A tyrosine on a strand of the target, a DUF3168 domain-containing protein, lay against both helices of a 70-residue minibinder. The site ran from this ring along the strand and onto a neighbouring helix bearing charged side chains. All structures here were computed, and every statement about binding rests on a prediction for the interface rather than a measurement.

Target sequence: MTAPIFTVCAASPAVTTLLGTGPTRLYPHGEAPEGTAKPYVVWQVVSGSPINYLNCVPDTDRYGLQVDVYADTASSAEAVWMALRKAIAQQAYITGFGIDARDKDTHNYRKGFDVAWLVSL

Starting binder: RSAYLESFPVREQYRRLRSDLADFREDLATFMRRLGGKLSARMRAAIRANHEAQVAKGEAVLRELERELA

The two are predicted to dock like this:
């Protein structure tokens, strides 16, 4: 089983109120349609992230994710970010929230966080 | 990821980072309440160590912003 971020988020009314239901505007990296209405969310499985602190968890599947919200306003970005975080934190460990990121492309509001999804088979 | 925060005036950066740190603490509390019992003591300790490291980074940035506001 892969990390179930879409399923978890699409089942949350707080998330779907903001991102829609046909479709729910949450996409893997590189798959958001051009011209996608804001707000929308992009997630990416990251390899080589700082998983060393989790090396001591045998027999647990782990997926590191980077999640980014794109929105037209700061208020919209924050609302989506909070809705995602509340849904995800019930199922996964939120490992960080963008303090270390340096991105010079922020002519739109973009707010993100990192997740360690500990998937049991 | 700090690019979002850096798009705001310094006083607003401070306020937003304080809020984000509070939310980050709440996220761990939620996860530990829901799933912490399924983890070994070693795994819980590793998660808490990472959490404390991330909080320390955020608090260092808050101290820098406080100096800029003084």
């Amino acid at each position: 089983m892969t990390a179930p971020i879409f399923t978890v988020c699409a089942a949350s009314p707080a998330v779907t109120t903001l991102l829609g239901t046909g479709p729910t505007r949450l996409y893997p990296h590189g798959e958001a349609p051009e011209g996608t209405a804001k707000p929308y969310v992009v997630w990416q499985v990251v390899s080589g992230s700082p998983i060393n602190y989790l090396n001591c968890v045998p027999d647990t599947d782990r997926y590191g994710l980077q999640v980014d919200v794109y929105a037209d306003t700061a208020s919209s970005a924050e609302a989506v970010w909070m809705a995602l975080r509340k849904a995800i934190a019930q199922q996964a460990y939120i490992t960080g929230f963008g303090i270390d990121a340096r991105d010079k492309d922020t002519h739109n509001y973009r707010k993100g966080f990192d997740v360690a999804w500990l998937v049991s088979l | 990821r700090s690019a979002y925060l850096e798009s705001f005036p310094v006083r607003e950066q401070y306020r937003r980072l304080r809020s984000d740190l509070a939310d980050f603490r709440e996220d761990l509390a939620t996860f530990m309440r829901r799933l912490g019992g399924k983890l070994s003591a070693r795994m819980r300790a590793a998660i808490r160590a990472n959490h404390e490291a991330q909080v320390a980074k955020g608090e260092a940035v808050l101290r820098e912003l406080e100096r800029e506001l003084a």

## Variant 1: F8->D and L35->D

Binder F8, in the N-terminal loop, had rested on target A74, and binder L35, in helix 1, on target Q91. With aspartate at both positions, predicted affinity was far lower than for the starting design. No reliable binding arrangement emerged. Charging two nonpolar contact points probably disrupted packing, although their separate costs were unknown.

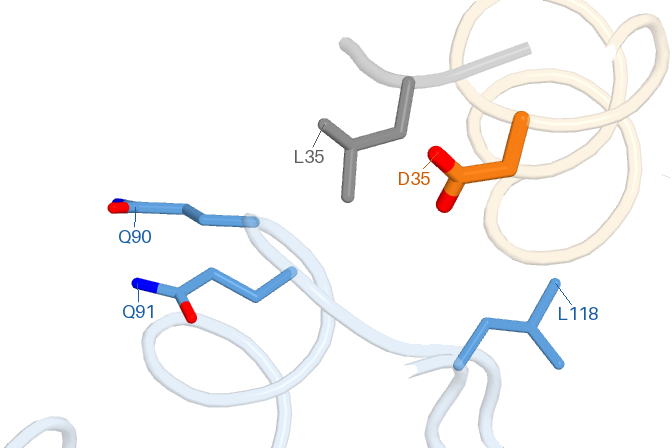
L35->D is shown near target Q90, Q91 and L118, with the old side chain gray, the new one orange and target residues blue. Each close-up shows one of several predicted models, with close polar atoms joined by dashes; only those that persist from model to model count as bonds in the text.

## Variant 2: T30->I and M43->L

Binder T30 in helix 1 had touched target A89 and Q90, while binder M43 in helix 2 met target V57 and L118. The variant was expected to be a stronger binder, and both edits were carried forward. I30 kept the threonine's partners, and L43 moved to target C56. Isoleucine may suit the nonpolar A89 better, but neither edit could be credited alone.

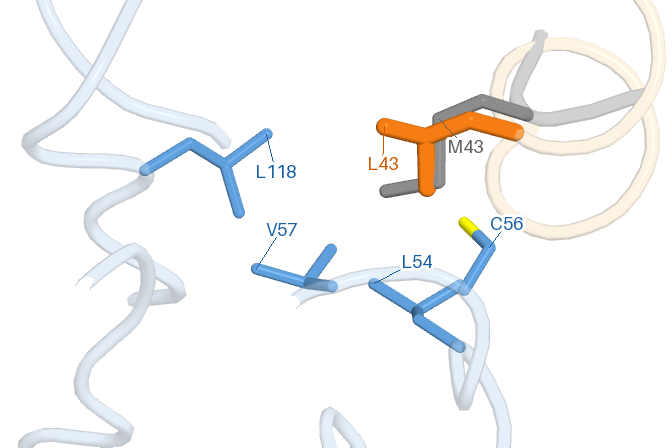
M43->L is shown with target L54, C56, V57 and L118.

## Variant 3: D20->H

In helix 1, binder D20 had lain against target W81 and F97 and formed a salt bridge with K111. Histidine lowered predicted affinity relative to the best design so far. It hydrogen-bonded to target E78 and touched W81 and M82, which apparently did not repay the lost charge pair and F97 contact.

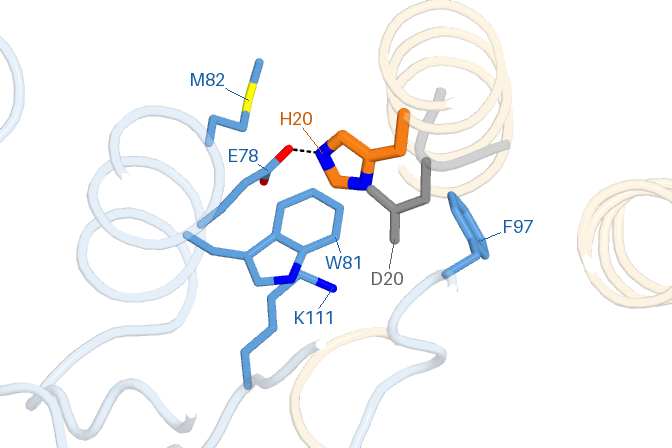
D20->H is shown with target E78, W81, M82, F97 and K111.

## Variant 4: N50->E

Binder N50 in helix 2 had touched target Y53 and Y93, hydrogen-bonding to Y93 and the backbone of T95. Predicted affinity was higher with glutamate, and the edit was kept. E50 retained a hydrogen bond to target Y93 and added a salt bridge with R62. Its negative charge and longer reach probably accounted for the gain.

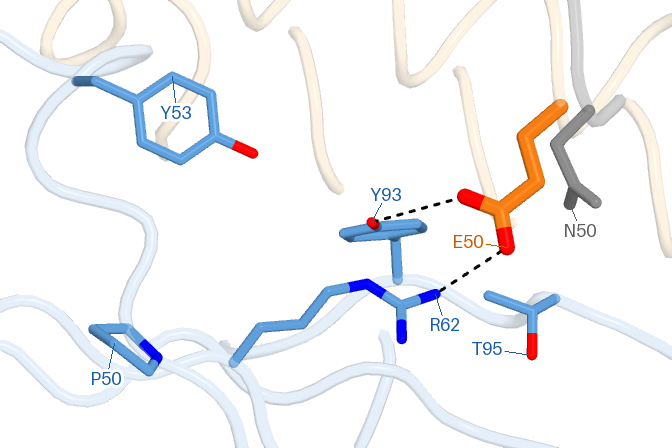
N50->E is shown with target Y53, R62, Y93 and T95.

## Variant 5: F31->V

The ring of binder F31 in helix 1 had spanned target Q91, A92 and Y93. Valine was expected to make a far weaker binder. It reached only Y93, and nearby binder I30 and R34 lost interactions with target Q90. The short, branched side chain seemingly left too much of this patch uncovered.

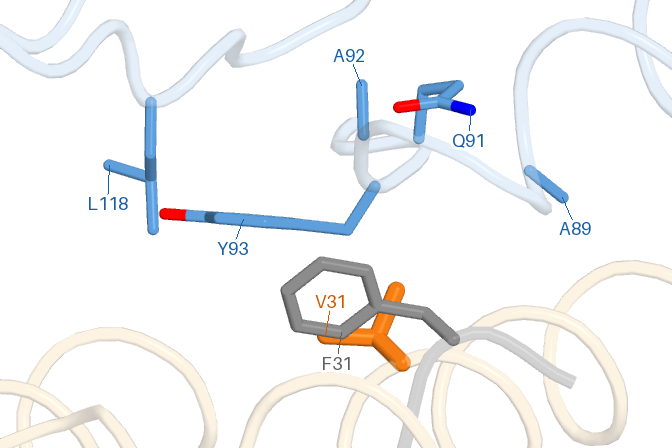
F31->V is shown with target Q91, A92 and Y93.

## Variant 6: D27->A

Binder D27 in helix 1 had formed a salt bridge with target R85 and leaned on I94. Predicted affinity fell sharply with alanine. The I94 contact survived, but a methyl group cannot pair with arginine, making the missing salt bridge the likely cause.

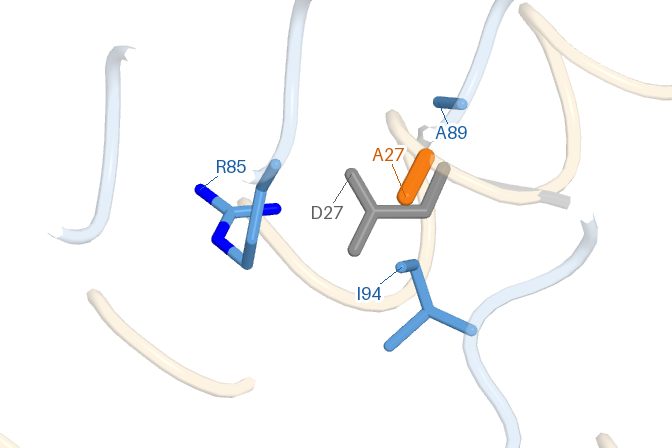
D27->A is shown with target R85, A89 and I94.

## Variant 7: S2->N and E50->D

Binder S2 in the loop had hydrogen-bonded to the backbone of target G98, and binder E50 had engaged target R62 and Y93. Together the edits gave lower predicted affinity. N2 only grazed target G98 and I99, while D50 touched and hydrogen-bonded to target Y53 and Y93. Aspartate may be too short to bridge to R62, though the lost loop bond could also have mattered.

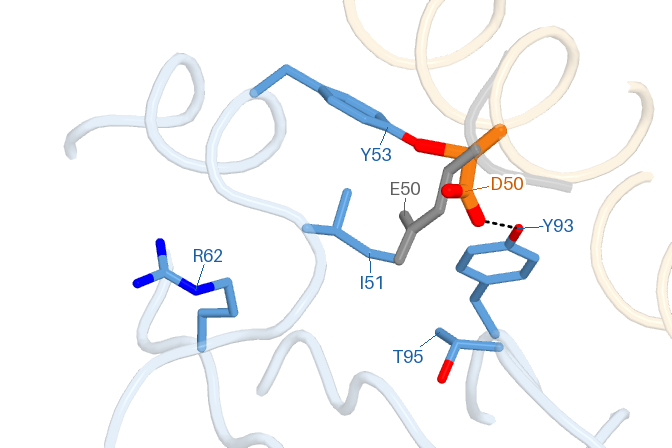
E50->D is shown with target Y53, R62 and Y93.

## Variant 8: I30->R and E50->D

Binder I30 had sat on target A89 and Q90, with binder E50 bonded to target R62 and Y93. This pair was expected to yield a weaker binder. R30 kept the isoleucine's partners, and D50 again took up the target tyrosines without the R62 bridge. That repeated loss pointed to the shorter acid without isolating it.

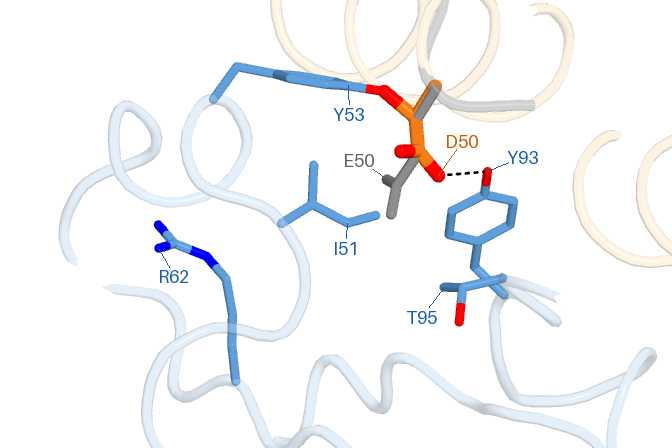
E50->D is shown with target I51, Y53, R62, Y93 and T95.

## Variant 9: Y4->F

In the best design so far, binder Y4 in the loop hydrogen-bonded to target E78 and lay against E78, Y109 and K111. Removing its hydroxyl lowered predicted affinity. F4 settled against target A74, Y109, R110 and K111 with no bond to E78. A ring in this partly charged spot may benefit from a polar tip.

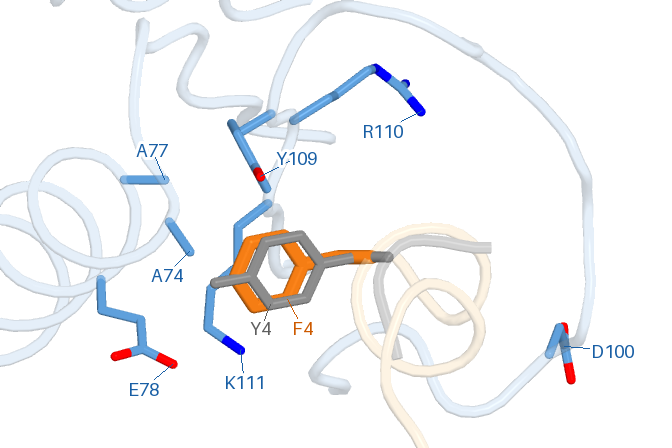
Y4->F is shown with target A74, E78, Y109, R110 and K111.

## Variant 10: F24->Y and L35->P

In helix 1, binder F24 had covered target I94, T95 and F97, and binder L35 had touched target Q91. Predicted affinity was much lower. Y24 kept those partners, added target G96 and hydrogen-bonded to the T95 backbone, whereas P35 made no lasting contact. Proline may have disturbed the helix, but a cost of burying the new hydroxyl could not be excluded.

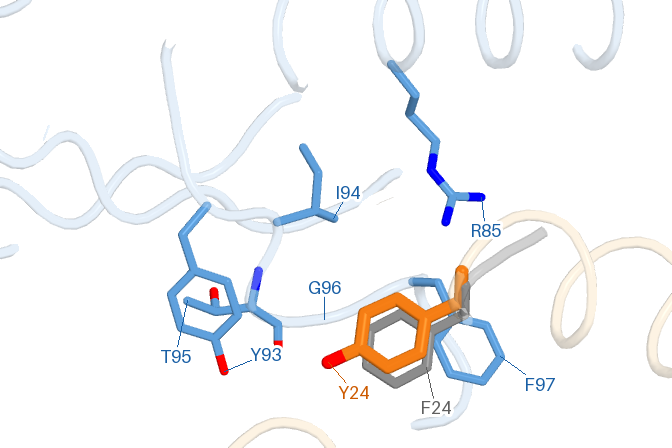
F24->Y is shown with target I94, T95, G96 and F97.

## Variant 11: F24->V

This edit replaced only binder F24, whose ring had lain over target I94, T95 and F97. A much weaker binder was predicted. V24 reached I94 and F97 but not T95, and binder L17 and D20 lost contact with target F97 and W81, respectively. A broad nonpolar ring probably helps seat helix 1 along the strand.

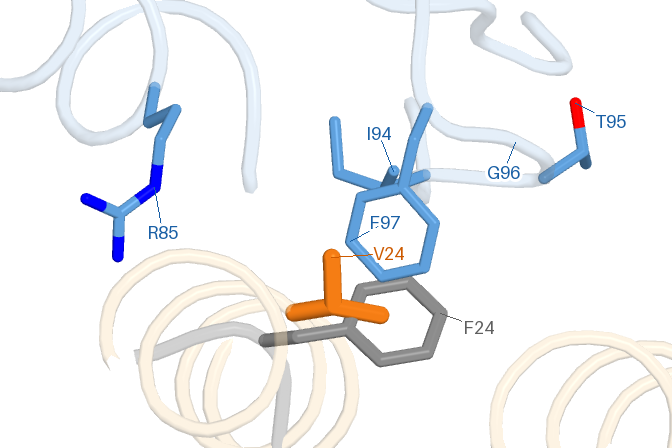
F24->V is shown with target I94, T95 and F97.

## Variant 12: D23->Y and D27->Y

Binder D23 in helix 1 had touched target M82 and made a backbone hydrogen bond to R85; binder D27 had paired with that arginine and touched target I94. With two tyrosines, predicted affinity dropped steeply. The binder could not be placed with confidence. Bulky neutral rings probably suited R85 poorly, consistent with the cost of D27->A.

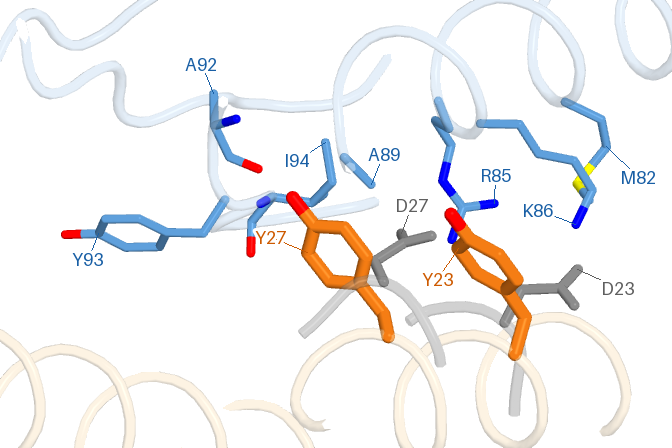
D23->Y and D27->Y are shown near target M82, R85 and I94, with the variant laid onto the earlier design's pose.

## Variant 13: V10->I

Binder V10 in helix 1 had made no persistent contact with the target. The isoleucine variant was expected to be a weaker binder. I10 also stayed off the interface, and although binder D23 and R34 lost hydrogen bonds elsewhere, the contacts offered no direct explanation.

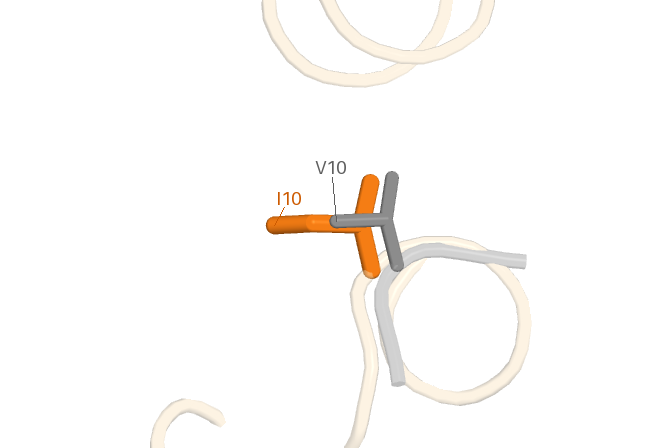
V10->I is shown with no target residue close enough to be drawn.

## Variant 14: I47->A

From helix 2, binder I47 had pressed against target Y93. Trimming it to alanine left predicted affinity far lower. No dependable model of the complex resulted, suggesting that nonpolar bulk against this tyrosine anchors helix 2, though it might also support the binder's own fold.

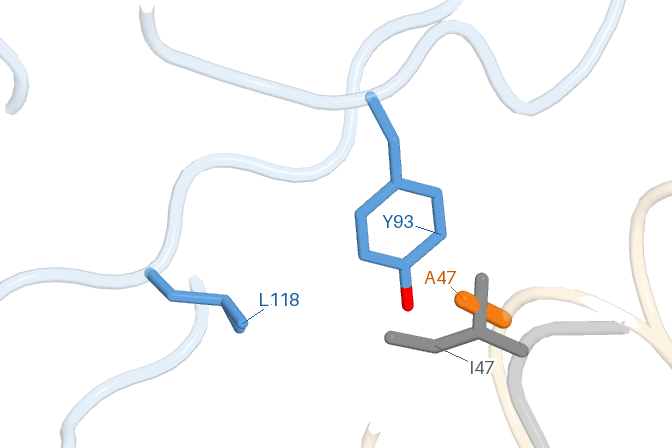
I47->A is shown with target Y93 and L118.

## Variant 15: I30->R and F31->P

Binder I30 had contacted target A89 and Q90, and its neighbour F31 had covered target Q91, A92 and Y93. The combination was expected to bind far more weakly. R30 merely brushed Q90, while P31 met A89, A92 and Y93. Reduced packing and proline strain in helix 1 were both plausible causes.

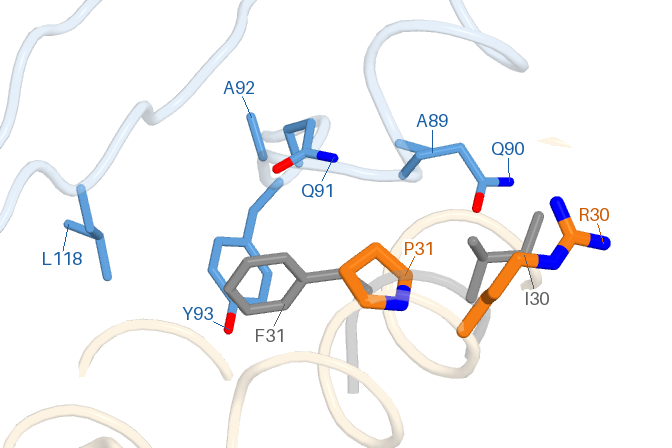
I30->R and F31->P are shown with target A89, Q90, Q91, A92 and Y93.

## Variant 16: F31->P

Here proline alone replaced binder F31 over target Q91, A92 and Y93. Predicted affinity was lower than for the best design so far, but fell less than in variant 15, implying that I30->R had added to that loss. P31 again touched target A89, A92 and Y93. This wider coverage may explain why proline, despite its tendency to break helices, cost less than valine.

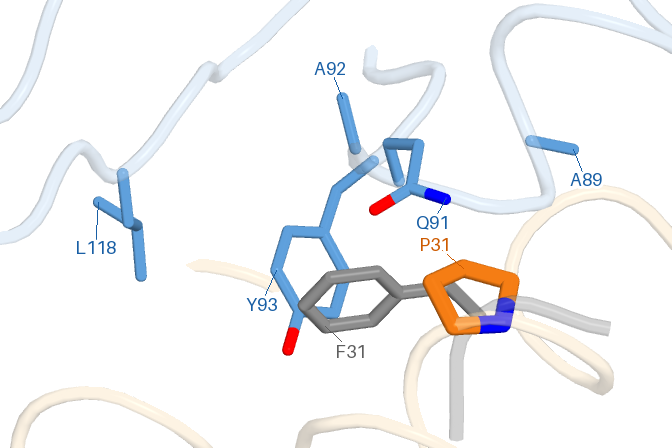
F31->P is shown with target A89, Q91, A92 and Y93.

## Variant 17: Y4->R and L43->M

Binder Y4 had engaged target E78, Y109 and K111, and binder L43 by then lay on target I51, L54 and N55. Predicted affinity rose, and both edits were carried forward. R4 only skimmed target R102 and D103, while the restored M43 met target L118. Binder L5 gained contact with target R110, and binder S7 a backbone hydrogen bond to target R102. The benefit may have come from a rearranged loop, the methionine or both.

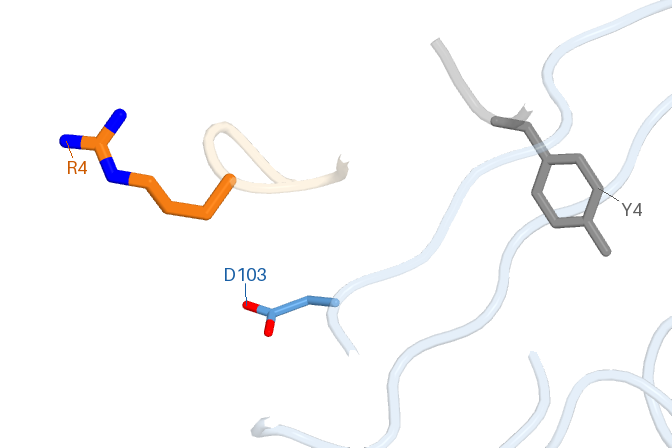
Y4->R is shown near target D103, with the old binder laid onto the new pose.

## Variant 18: L5->F and F31->L

Binder L5 in the loop had nestled among target A101, R102, D103, N108 and R110, while binder F31 covered target A92 and Y93. The variant was expected to be a far weaker binder. The pose shifted, with F5 retaining only R102 and R110, and L31 only Y93. Leucine's narrow contact echoed that of valine, but the larger loop residue may also have fitted poorly.

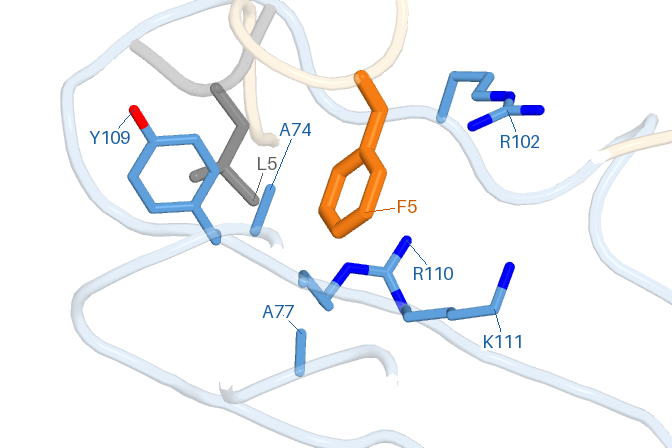
L5->F is shown near target R102, Y109 and R110, with the old binder laid onto the new pose.

## Variant 19: S7->Q and E50->Y

Binder S7 in the loop had made a backbone hydrogen bond to target R102, and binder E50 had paired with target R62 beside Y93. These edits lowered predicted affinity. Q7 held no stable contact, and Y50 lay on target P50, Y93 and T95. The added packing apparently did not offset losing the salt bridge, the loop bond or both.

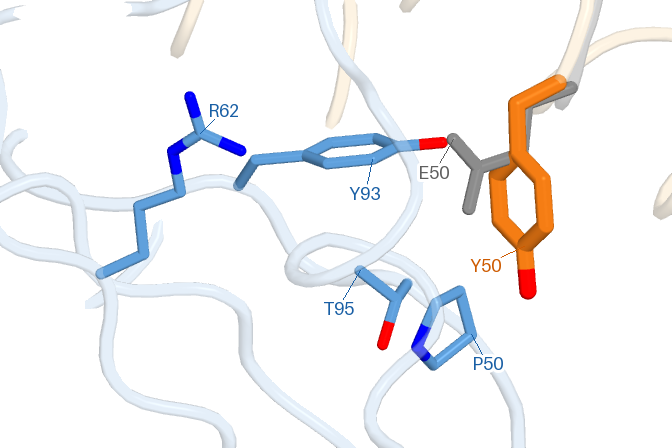
E50->Y is shown with target P50, R62, Y93 and T95.

## The best design overall

Variant 17 was the best design, with far higher predicted affinity than the starting binder. It carried Y4->R, T30->I and N50->E, position 43 having returned to methionine.

Final binder: RSARLESFPVREQYRRLRSDLADFREDLAIFMRRLGGKLSARMRAAIRAEHEAQVAKGEAVLRELERELA

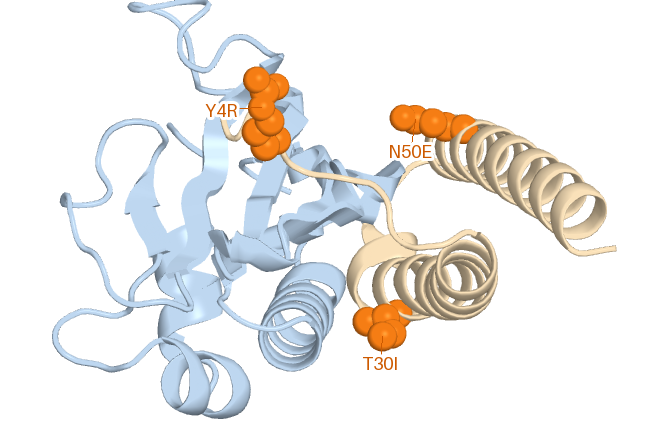
The final complex is shown with the target pale blue, the binder pale orange and the side chains that differ from the start as orange spheres.

## What the target wants from a binder

The predictions favored large nonpolar side chains along the target stretch from A92 to F97: phenylalanine at binder position 24 over target I94 to F97, phenylalanine at 31 on target A92 and Y93, and isoleucine at 47 against the same tyrosine. Replacing either ring with valine, or the isoleucine with alanine, was very costly.

Around that core, they favored acids within reach of the target's basic residues. Binder D27 paired with target R85, binder D20 with target K111, and binder E50 with target R62. Support for binder R4, L5, F8, I30, L35 and M43 was less direct because it came from paired edits, although the final loop lay closely along the target strand around R102.

The predictions argued against shrinking the core residues, removing the paired acids, and placing proline at binder position 31 or arginine at 30 alongside it. With less certainty, they also disfavored aspartate or proline at 35, and any residue at 50 that gave up the salt bridge to target R62.